# Side-chain changes in an antibody Fv directed at an archaeal protein adenylyltransferase

The binder, an antibody Fv, covers a surface of an archaeal protein adenylyltransferase made up of a short loop, the helix that follows it and parts of neighboring helices. All structures and binding effects described here come from computation, not from experiment.

Target sequence: MELSKEEIIKTLEKHRSYLHSCGLRSISLFGSFASGDFSRKSDIDFLVEFQEGRGLFRDTTNVKEFLEKLFDRRIDIVKPTLIRDELKSDILEGKRYEAKI

Starting design: VH: EVQLVESGPGLVQPSQSLSITCTVSGFSHTEYDDHWVRQSPGKGLEWLGVIDDDGLKAYNAAFISRLSITKDNSKSQVFFKMNSLQPNDTAVYYCDRLVQLDGWLTYWGQGTLVTVSA VL: DVLMTQSPLSLPVSLGDQASISCRSSQTLLLGPDVNKLEWYLQKPGQSPKLLIYKASNRTYGVPDRFSGSGSGTDFTLKISRVEAEDLGVYYCFQALQYPETFGGGTKLEIK

The two are predicted to dock like this:
């Protein structure tokens, strides 16, 4: 798959029903793929929110495995309320692109 | 070797609170769920709730008004507290940890029997 | 809540027999096109339950290949191709699709 910000978002939106069934409420691209500073080995970074009462091991593992298969690349999942303090400004103030799911 | 050990009171009077500590040793993974399950002759196995490595929780709605699960990662301990016990809360209480290694794997404690006197 | 119904409740066997245990859920356990949120546990006498099968058909670490899980949606089967003494105990199916996660009532595998 050719990996651009636009293709990643389009692909996420194509699978919105599945992502909802995995417990997601929102998903946004950030990091090197959002800024355009990625390489062939760069991880894809997603900021996710889960529905209330969702987002534990089984949910997170399913989403990560699905996205790794979908994009054929390592995926990092970050939840906003669990971002370490030292990384908060970099992640929250950087470019982010939300997929409409 | 990973071990989970439940430590609880044994006998509890009606209306009192139950506290159980699950102590985990030999474990070094960073992503996991800790689940609490009880087993009784009348109701079989019942899932009570879960807390993950980051402290995110979910509770069985039937117990949510009287159940609290917390943890102390520095001591590798998970704490289970349930208020207002009644005789039908008599059961063996388990903690279990779900992880991904090469596939999924669970580690269970031996369970601790809690008897609520009639 | 998702009701999990197992049959039979008791399954007497001779060692070396094939055993088959059924589990039916009150709602589909299929997530998306191909992930069934169904697990199988074994509780041997005097022991805690332990995971055997996850996602309906995946054996966990250390589970011999004589155990196989199959099924999709609402109907699931655990098969043991050649029962050994260490396989005796109570088998539970379990759904992990939605909270509260729920167990079946159990199937006791025992010697005739």
């Amino acid at each position: 798959m050719e990996l651009s910000k636009e293709e990643i978002i389009k692909t996420l939106e194509k699978h919105r029903s599945y992502l909802h069934s995995c417990g997601l409420r929102s998903i946004s691209l950030f990091g090197s793929f959002a800024s355009g500073d990625f390489s062939r080995k760069s991880d894809i970074d997603f900021l996710v929110e889960f529905q209330e009462g969702r987002g534990l091991f089984r949910d997170t593992t399913n989403v990560k495995e699905f996205l790794e298969k979908l994009f054929d690349r390592r995926i990092d999942i970050v939840k906003p309320t669990l971002i370490r303090d030292e990384l908060k400004s970099d992640i929250l103030e950087g470019k982010r692109y939300e997929a409409k799911i | 070797e990973v071990q989970l050990v439940e430590s609880g009171p044994g006998l509890v009077q009606p209306s009192q609170s139950l506290s159980i500590t699950c102590t985990v040793s030999g474990f070094s993974h960073t992503e996991y769920d800790d689940h609490w399950v009880r087993q009784s002759p009348g109701k079989g196995l019942e899932w009570l709730g879960v807390i993950d490595d980051d402290g995110l929780k979910a509770y069985n709605a039937a117990f949510i008004s009287r159940l609290s699960i917390t943890k102390d990662n520095s001591k590798s301990q998970v704490f289970f507290k349930m208020n207002s016990l009644q005789p039908n809360d008599t059961a063996v209480y388990y903690c279990d940890r779900l992880v991904q290694l090469d596939g999924w794997l669970t580690y269970w404690g031996q369970g601790t029997l809690v008897t609520v006197s009639a | 809540d998702v009701l999990m119904t197992q049959s039979p409740l008791s399954l007497p066997v001779s060692l070396g027999d094939q055993a088959s245990i059924s589990c039916r859920s009150s709602q589909t356990l299929l997530l998306g096109p191909d992930v069934n949120k169904l697990e199988w546990y074994l509780q041997k006498p005097g022991q805690s339950p332990k995971l055997l099968i996850y996602k309906a058909s995946n054996r966990t670490y250390g589970v011999p290949d004589r155990f196989s899980g199959s099924g999709s949606g609402t109907d699931f089967t655990l098969k043991i191709s050649r029962v050994e003494a260490e396989d005796l105990g109570v088998y539970y199916c379990f759904q992990a699709l939605q909270y509260p996660e729920t167990f079946g009532g159990g199937t006791k595998l025992e010697i005739k």

Residues are numbered sequentially along each chain, not by an antibody convention. At the start, heavy Asp33, Leu98, Gln100 and Trp104 surround target Phe57, while light Glu39 and Glu101 form salt bridges with target Arg58. Each variant is compared with the working design, the best one up to that point.

## Heavy aspartate 52 to proline

Changing heavy aspartate 52 to proline is predicted to be very harmful. The aspartate, in CDR-H2, rests against target Leu56, whereas the variant cannot be placed reliably on the target. Proline restricts the backbone and may distort the loop. The change is dropped.

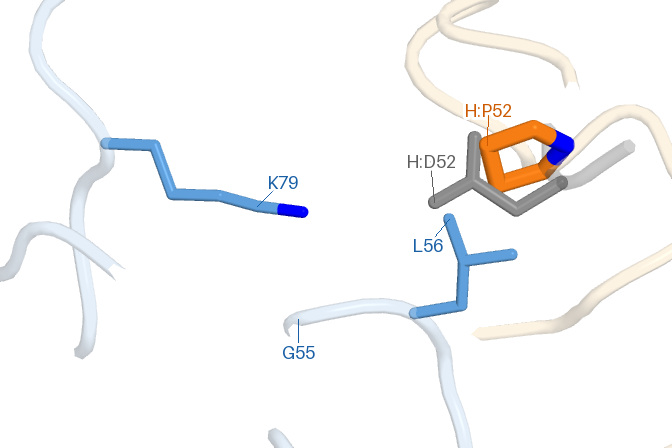
Heavy aspartate 52 to proline, with the old side chain gray, the new one orange, and target Gly55, Leu56 and Lys79 blue. These views use one predicted model apiece and draw its polar contacts as dashes; the discussion ignores those that don't recur across predictions.

## Light alanine 96 to glutamate

The predicted effect of light alanine 96 to glutamate is neutral. Both side chains touch target Arg58 from CDR-L3, and glutamate adds a salt bridge. That arginine already has two acidic partners, so a third may offer little. Alanine stays.

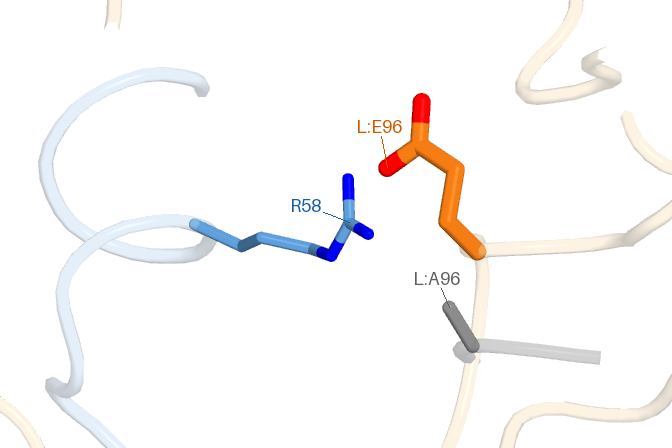
Light alanine 96 to glutamate, beside target Arg58.

## Heavy tryptophan 104 to tyrosine

Heavy tryptophan 104 to tyrosine gives a poorer predicted binder. The CDR-H3 tryptophan spans target Phe57, Arg58 and Thr61, and with tyrosine no dependable binding arrangement emerges. The smaller ring probably cannot cover the same stretch of helix, and tryptophan is retained.

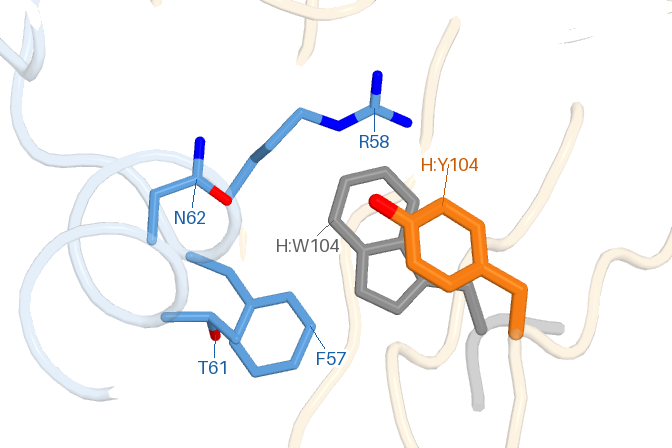
Heavy tryptophan 104 to tyrosine, with target Phe57, Arg58, Thr61 and Asn62.

## Heavy glutamate 31 to aspartate

Changing heavy glutamate 31 to aspartate is predicted to be helpful. Either residue only grazes target Phe57 from CDR-H1, but nearby heavy Asp33 gains contact with target Leu56. The shorter side chain keeps the charge and may help indirectly, by letting the loop settle. The change enters the working design.

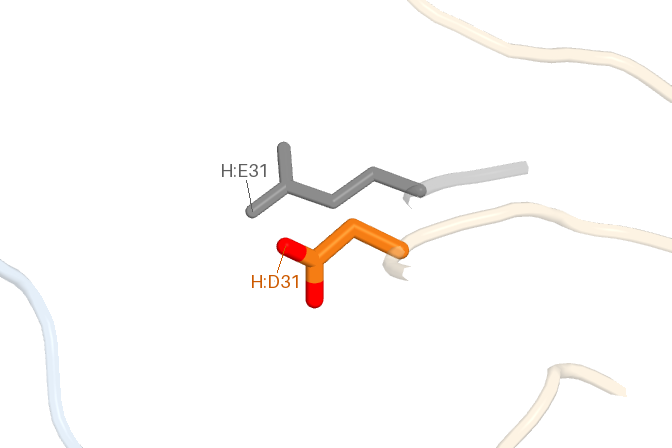
Heavy glutamate 31 to aspartate, with no target residue near enough to be drawn.

## Heavy leucine 98 to phenylalanine

The predicted effect of heavy leucine 98 to phenylalanine is strongly negative. Leucine in CDR-H3 contacts target Phe57 and Arg58, whereas phenylalanine keeps only the arginine. Heavy Asp31 and light Leu31 gain contacts, but heavy Asp33 loses target Leu56 and heavy Leu56 loses target Gly55. This rearrangement suggests that the rigid ring is too bulky here, and leucine stays.

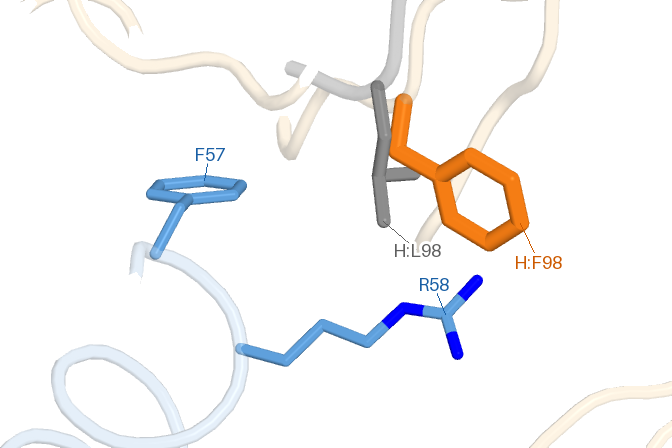
Heavy leucine 98 to phenylalanine, with target Phe57 and Arg58.

## Heavy leucine 56 to proline

Heavy leucine 56 to proline yields a poorer predicted binder. The CDR-H2 leucine lies against target Gly55 and Leu56, while proline touches target Leu82 instead. Covering the target loop probably takes a side chain that projects further. The change is not kept.

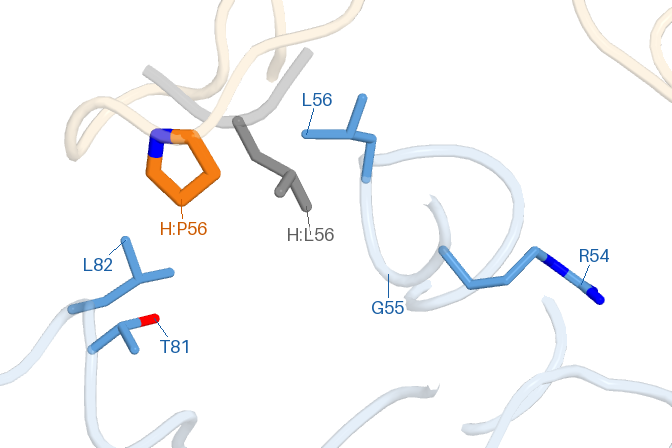
Heavy leucine 56 to proline, with target Arg54, Gly55, Leu56, Thr81 and Leu82.

## Heavy glutamine 100 to isoleucine

Changing heavy glutamine 100 to isoleucine is predicted to be very harmful. This CDR-H3 position keeps its contact with target Phe57 but trades a hydrogen bond to target Glu65 for contact with target Thr61. Light Leu31 and Lys37 now reach target Asn62, while heavy Asp33, Leu56 and Trp104 lose target Leu56, Gly55 and Phe57, respectively. Isoleucine may fit less well than glutamine and unsettle the surrounding heavy-chain contacts. Glutamine stays.

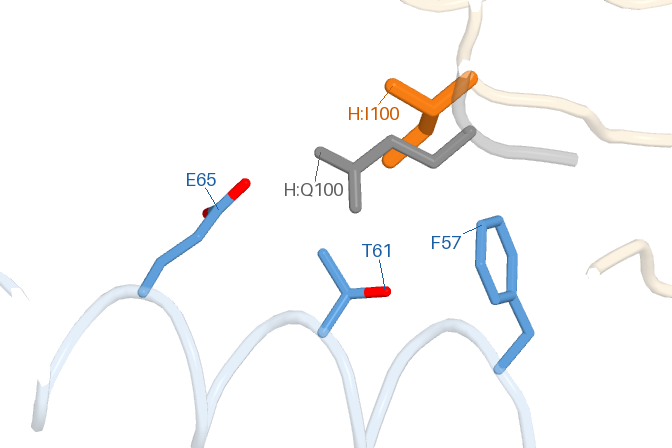
Heavy glutamine 100 to isoleucine, with target Phe57, Thr61 and Glu65.

## Heavy aspartate 33 to valine, heavy glutamine 100 to isoleucine and light lysine 37 to tyrosine

Together, heavy aspartate 33 to valine, heavy glutamine 100 to isoleucine and light lysine 37 to tyrosine have a negative predicted effect. Valine in CDR-H1 still touches target Phe57, but loses the hydrogen bond to its backbone and the contact with target Leu56. Isoleucine again exchanges target Glu65 for Thr61. In CDR-L1, where lysine only brushes target Arg58, tyrosine lies against target Arg58 and Asn62 and hydrogen bonds to target Asp59 and the Arg58 backbone.

Heavy Val50, Leu56 and Leu98 also lose contacts. The penalty is smaller than for isoleucine alone, suggesting some compensation, but neither accompanying change is tested separately. None is kept.

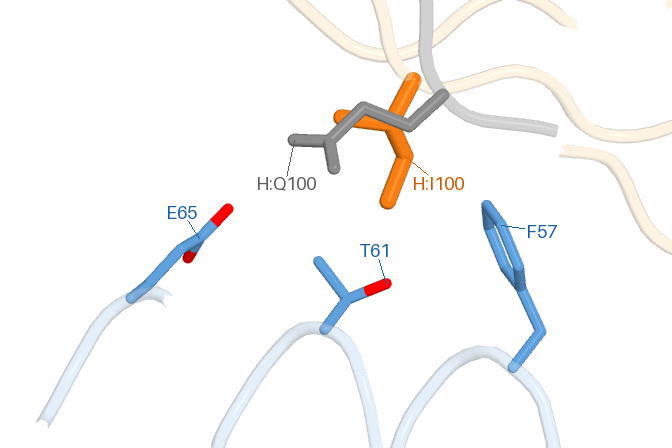
Heavy glutamine 100 to isoleucine in the combined variant, with target Phe57, Thr61 and Glu65.

## Heavy glutamine 100 to aspartate, light glycine 32 to aspartate and light valine 35 to isoleucine

Combining heavy glutamine 100 to aspartate, light glycine 32 to aspartate and light valine 35 to isoleucine gives a much poorer predicted binder. Heavy Asp100 keeps target Phe57 but loses the hydrogen bond to target Glu65, which its charge may repel. In CDR-L1, light Asp32 presses on target Tyr18 and Phe66, where glycine only skims the tyrosine. Light Ile35 keeps valine's faint contacts with target Tyr18 and Asn62 and also grazes target Phe66. No single change can be blamed, and all are dropped.

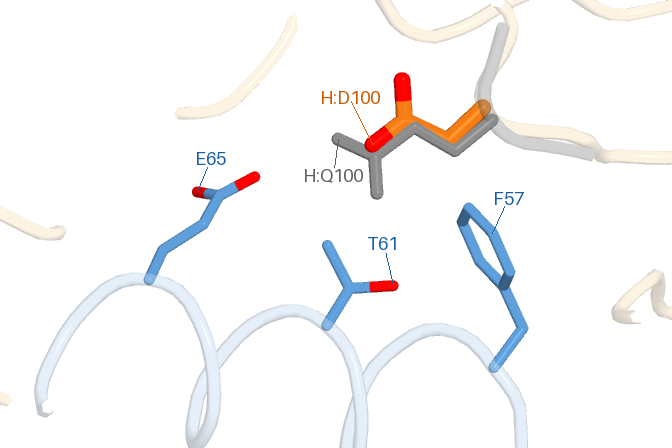
Heavy glutamine 100 to aspartate, with target Phe57, Thr61 and Glu65.

## Heavy alanine 58 to asparagine

The predicted effect of heavy alanine 58 to asparagine is positive. Alanine in CDR-H2 scarcely reaches target Gly53 and Leu56, whereas asparagine hydrogen bonds to the backbone of that glycine, plausibly anchoring the target loop. Heavy Asp31 gains contact with target Phe57, heavy Asp33 bonds to the target Arg58 backbone, and light Leu31 meets target Tyr18. In exchange, heavy Asp52 loses a salt bridge with target Lys79, and heavy Leu98 loses target Phe57. Asparagine joins the working design.

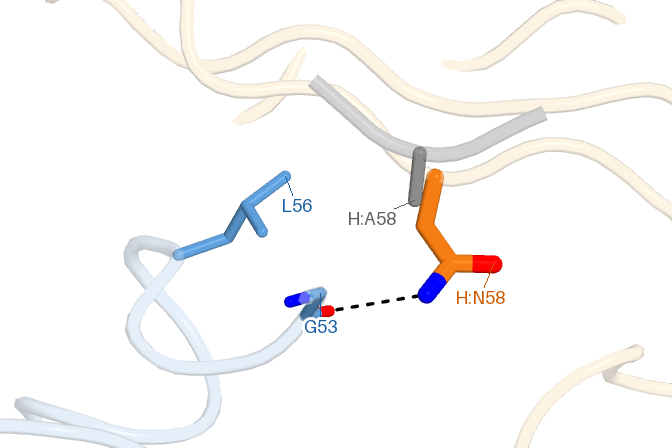
Heavy alanine 58 to asparagine, with target Gly53 and Leu56.

## Heavy threonine 106 to lysine

Changing heavy threonine 106 to lysine is predicted to be harmless, without benefit. Neither residue makes lasting contact with the target from this CDR-H3 position, which probably explains the tolerance. Light Ala96 gains a backbone hydrogen bond to target Arg58, to no evident advantage. Threonine stays.

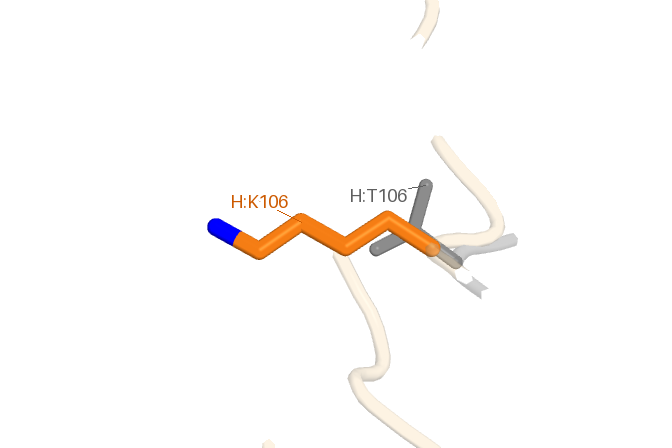
Heavy threonine 106 to lysine, with no target residue close enough to appear.

## Light glycine 32 to serine

Light glycine 32 to serine is predicted to be harmful. Serine turns glycine's glancing contact with target Tyr18 into a closer one, but neighboring light Pro33 loses its contact with that tyrosine. Even a small side chain may disturb a CDR-L1 shape that glycine allows. Glycine is retained.

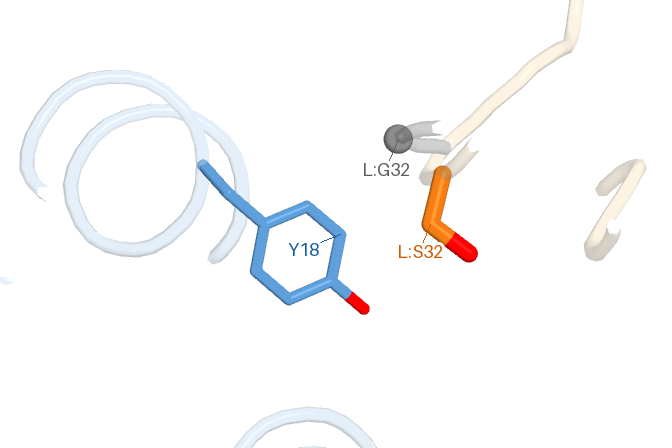
Light glycine 32 to serine, beside target Tyr18.

## Heavy leucine 56 to isoleucine, heavy leucine 101 to glycine and light lysine 37 to glutamine

The variant with heavy leucine 56 to isoleucine, heavy leucine 101 to glycine and light lysine 37 to glutamine is a better predicted binder. Isoleucine keeps the contact with target Leu56 and adds target Gly53. Glutamine preserves lysine's hydrogen bond to target Asn62 while removing a positive charge near target Arg58. Heavy position 101, in CDR-H3, has no consistent target contact before or after.

Elsewhere, heavy Leu98 regains target Phe57 and light Lys55 bonds to target Asn62. Heavy Asp31 loses target Phe57, and heavy Asp33 loses its bond to the target Arg58 backbone. Heavy Gln100 also loses its bond to target Glu65, so that bond alone is unlikely to explain the preference for glutamine there. Better loop coverage, less repulsion and a more flexible CDR-H3 could each contribute, but their effects cannot be separated. All three changes are carried forward.

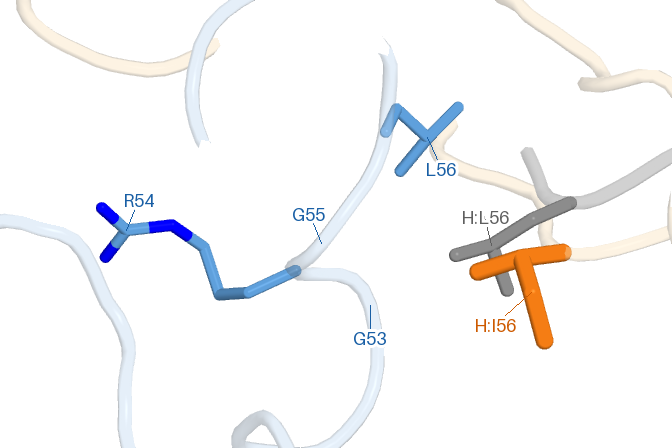
Heavy leucine 56 to isoleucine, with target Gly53, Arg54, Gly55 and Leu56.

## Light glutamate 101 to alanine

Changing light glutamate 101 to alanine is predicted to be harmless. This CDR-L3 position gives up its salt bridge with target Arg58, and alanine makes no stable contact. Light Tyr99 gains target Leu56, while light Leu31 loses target Cys22. The remaining bridge from light Glu39 may be enough for the arginine. With no gain, glutamate stays.

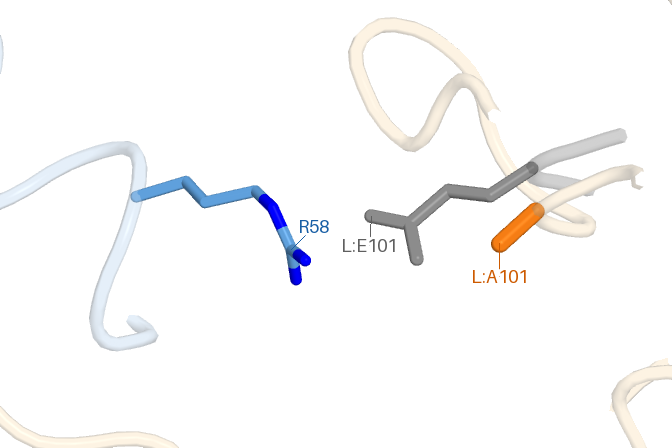
Light glutamate 101 to alanine, with target Arg58.

## Light phenylalanine 94 to proline

Light phenylalanine 94 to proline has a neutral predicted effect. The CDR-L3 phenylalanine only just reaches target Arg58, and proline has no persistent contact, so little appears to be lost at the interface. The working design is unchanged.

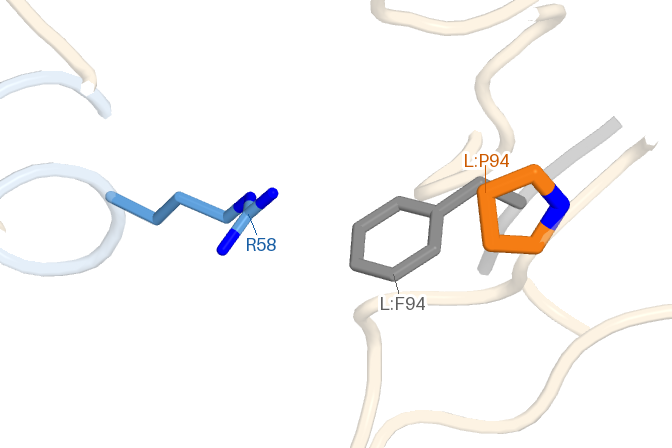
Light phenylalanine 94 to proline, with target Arg58.

## Heavy aspartate 54 to tyrosine

Heavy aspartate 54 to tyrosine gives a comparable predicted binder. Both residues lean on target Leu82 from CDR-H2, suggesting that this contact depends little on size or charge. Aspartate is retained.

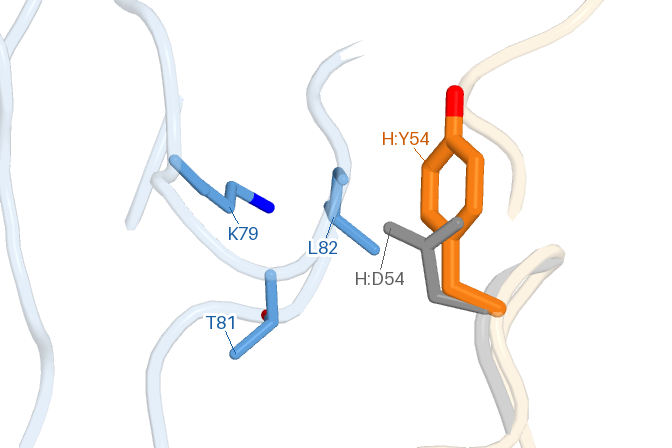
Heavy aspartate 54 to tyrosine, with target Lys79, Thr81 and Leu82.

## The final design

The best design overall is a much better predicted binder than the start, and its interface is modelled with confidence. Its heavy chain carries glutamate 31 to aspartate, leucine 56 to isoleucine, alanine 58 to asparagine and leucine 101 to glycine. Its light chain carries lysine 37 to glutamine.

Final design: VH: EVQLVESGPGLVQPSQSLSITCTVSGFSHTDYDDHWVRQSPGKGLEWLGVIDDDGIKNYNAAFISRLSITKDNSKSQVFFKMNSLQPNDTAVYYCDRLVQGDGWLTYWGQGTLVTVSA VL: DVLMTQSPLSLPVSLGDQASISCRSSQTLLLGPDVNQLEWYLQKPGQSPKLLIYKASNRTYGVPDRFSGSGSGTDFTLKISRVEAEDLGVYYCFQALQYPETFGGGTKLEIK

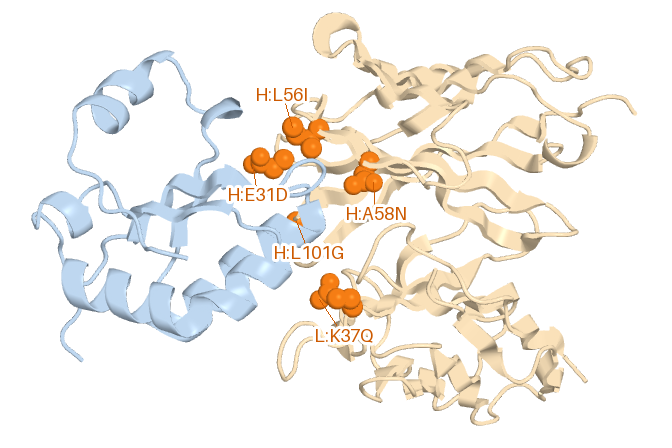
The whole final complex, with the target pale blue, the binder pale orange and the side chains that differ from the start as orange spheres.

## What the target wants from a binder

The predictions favor a close fit around target Phe57 and Arg58, with an aliphatic leucine at heavy 98, glutamine at heavy 100 and the broad ring of tryptophan at heavy 104. Heavy Asp33 adds a hydrogen bond to the target backbone. Light Glu39 and Glu101 pair with the arginine, although the latter appears dispensable and a further acid brings no gain.

Along the target loop from Gly53 to Leu56, the predictions favor a hydrogen-bonding asparagine at heavy 58 and a branched hydrophobic residue at heavy 56. They also prefer the shorter acid at heavy 31. On the light chain, Leu31 covers target Tyr18, Ser21 and Cys22, and light Lys55 pairs with target Glu65. An uncharged polar residue at light 37 appears to suit target Asn62, though it is tested only in combination.

The predictions argue against proline at heavy 52 or 56, phenylalanine at heavy 98, isoleucine and possibly aspartate at heavy 100, tyrosine at heavy 104, and replacing light Gly32. A new contact is not enough in itself, since several variants that gain one lose others nearby and are poorer predicted binders.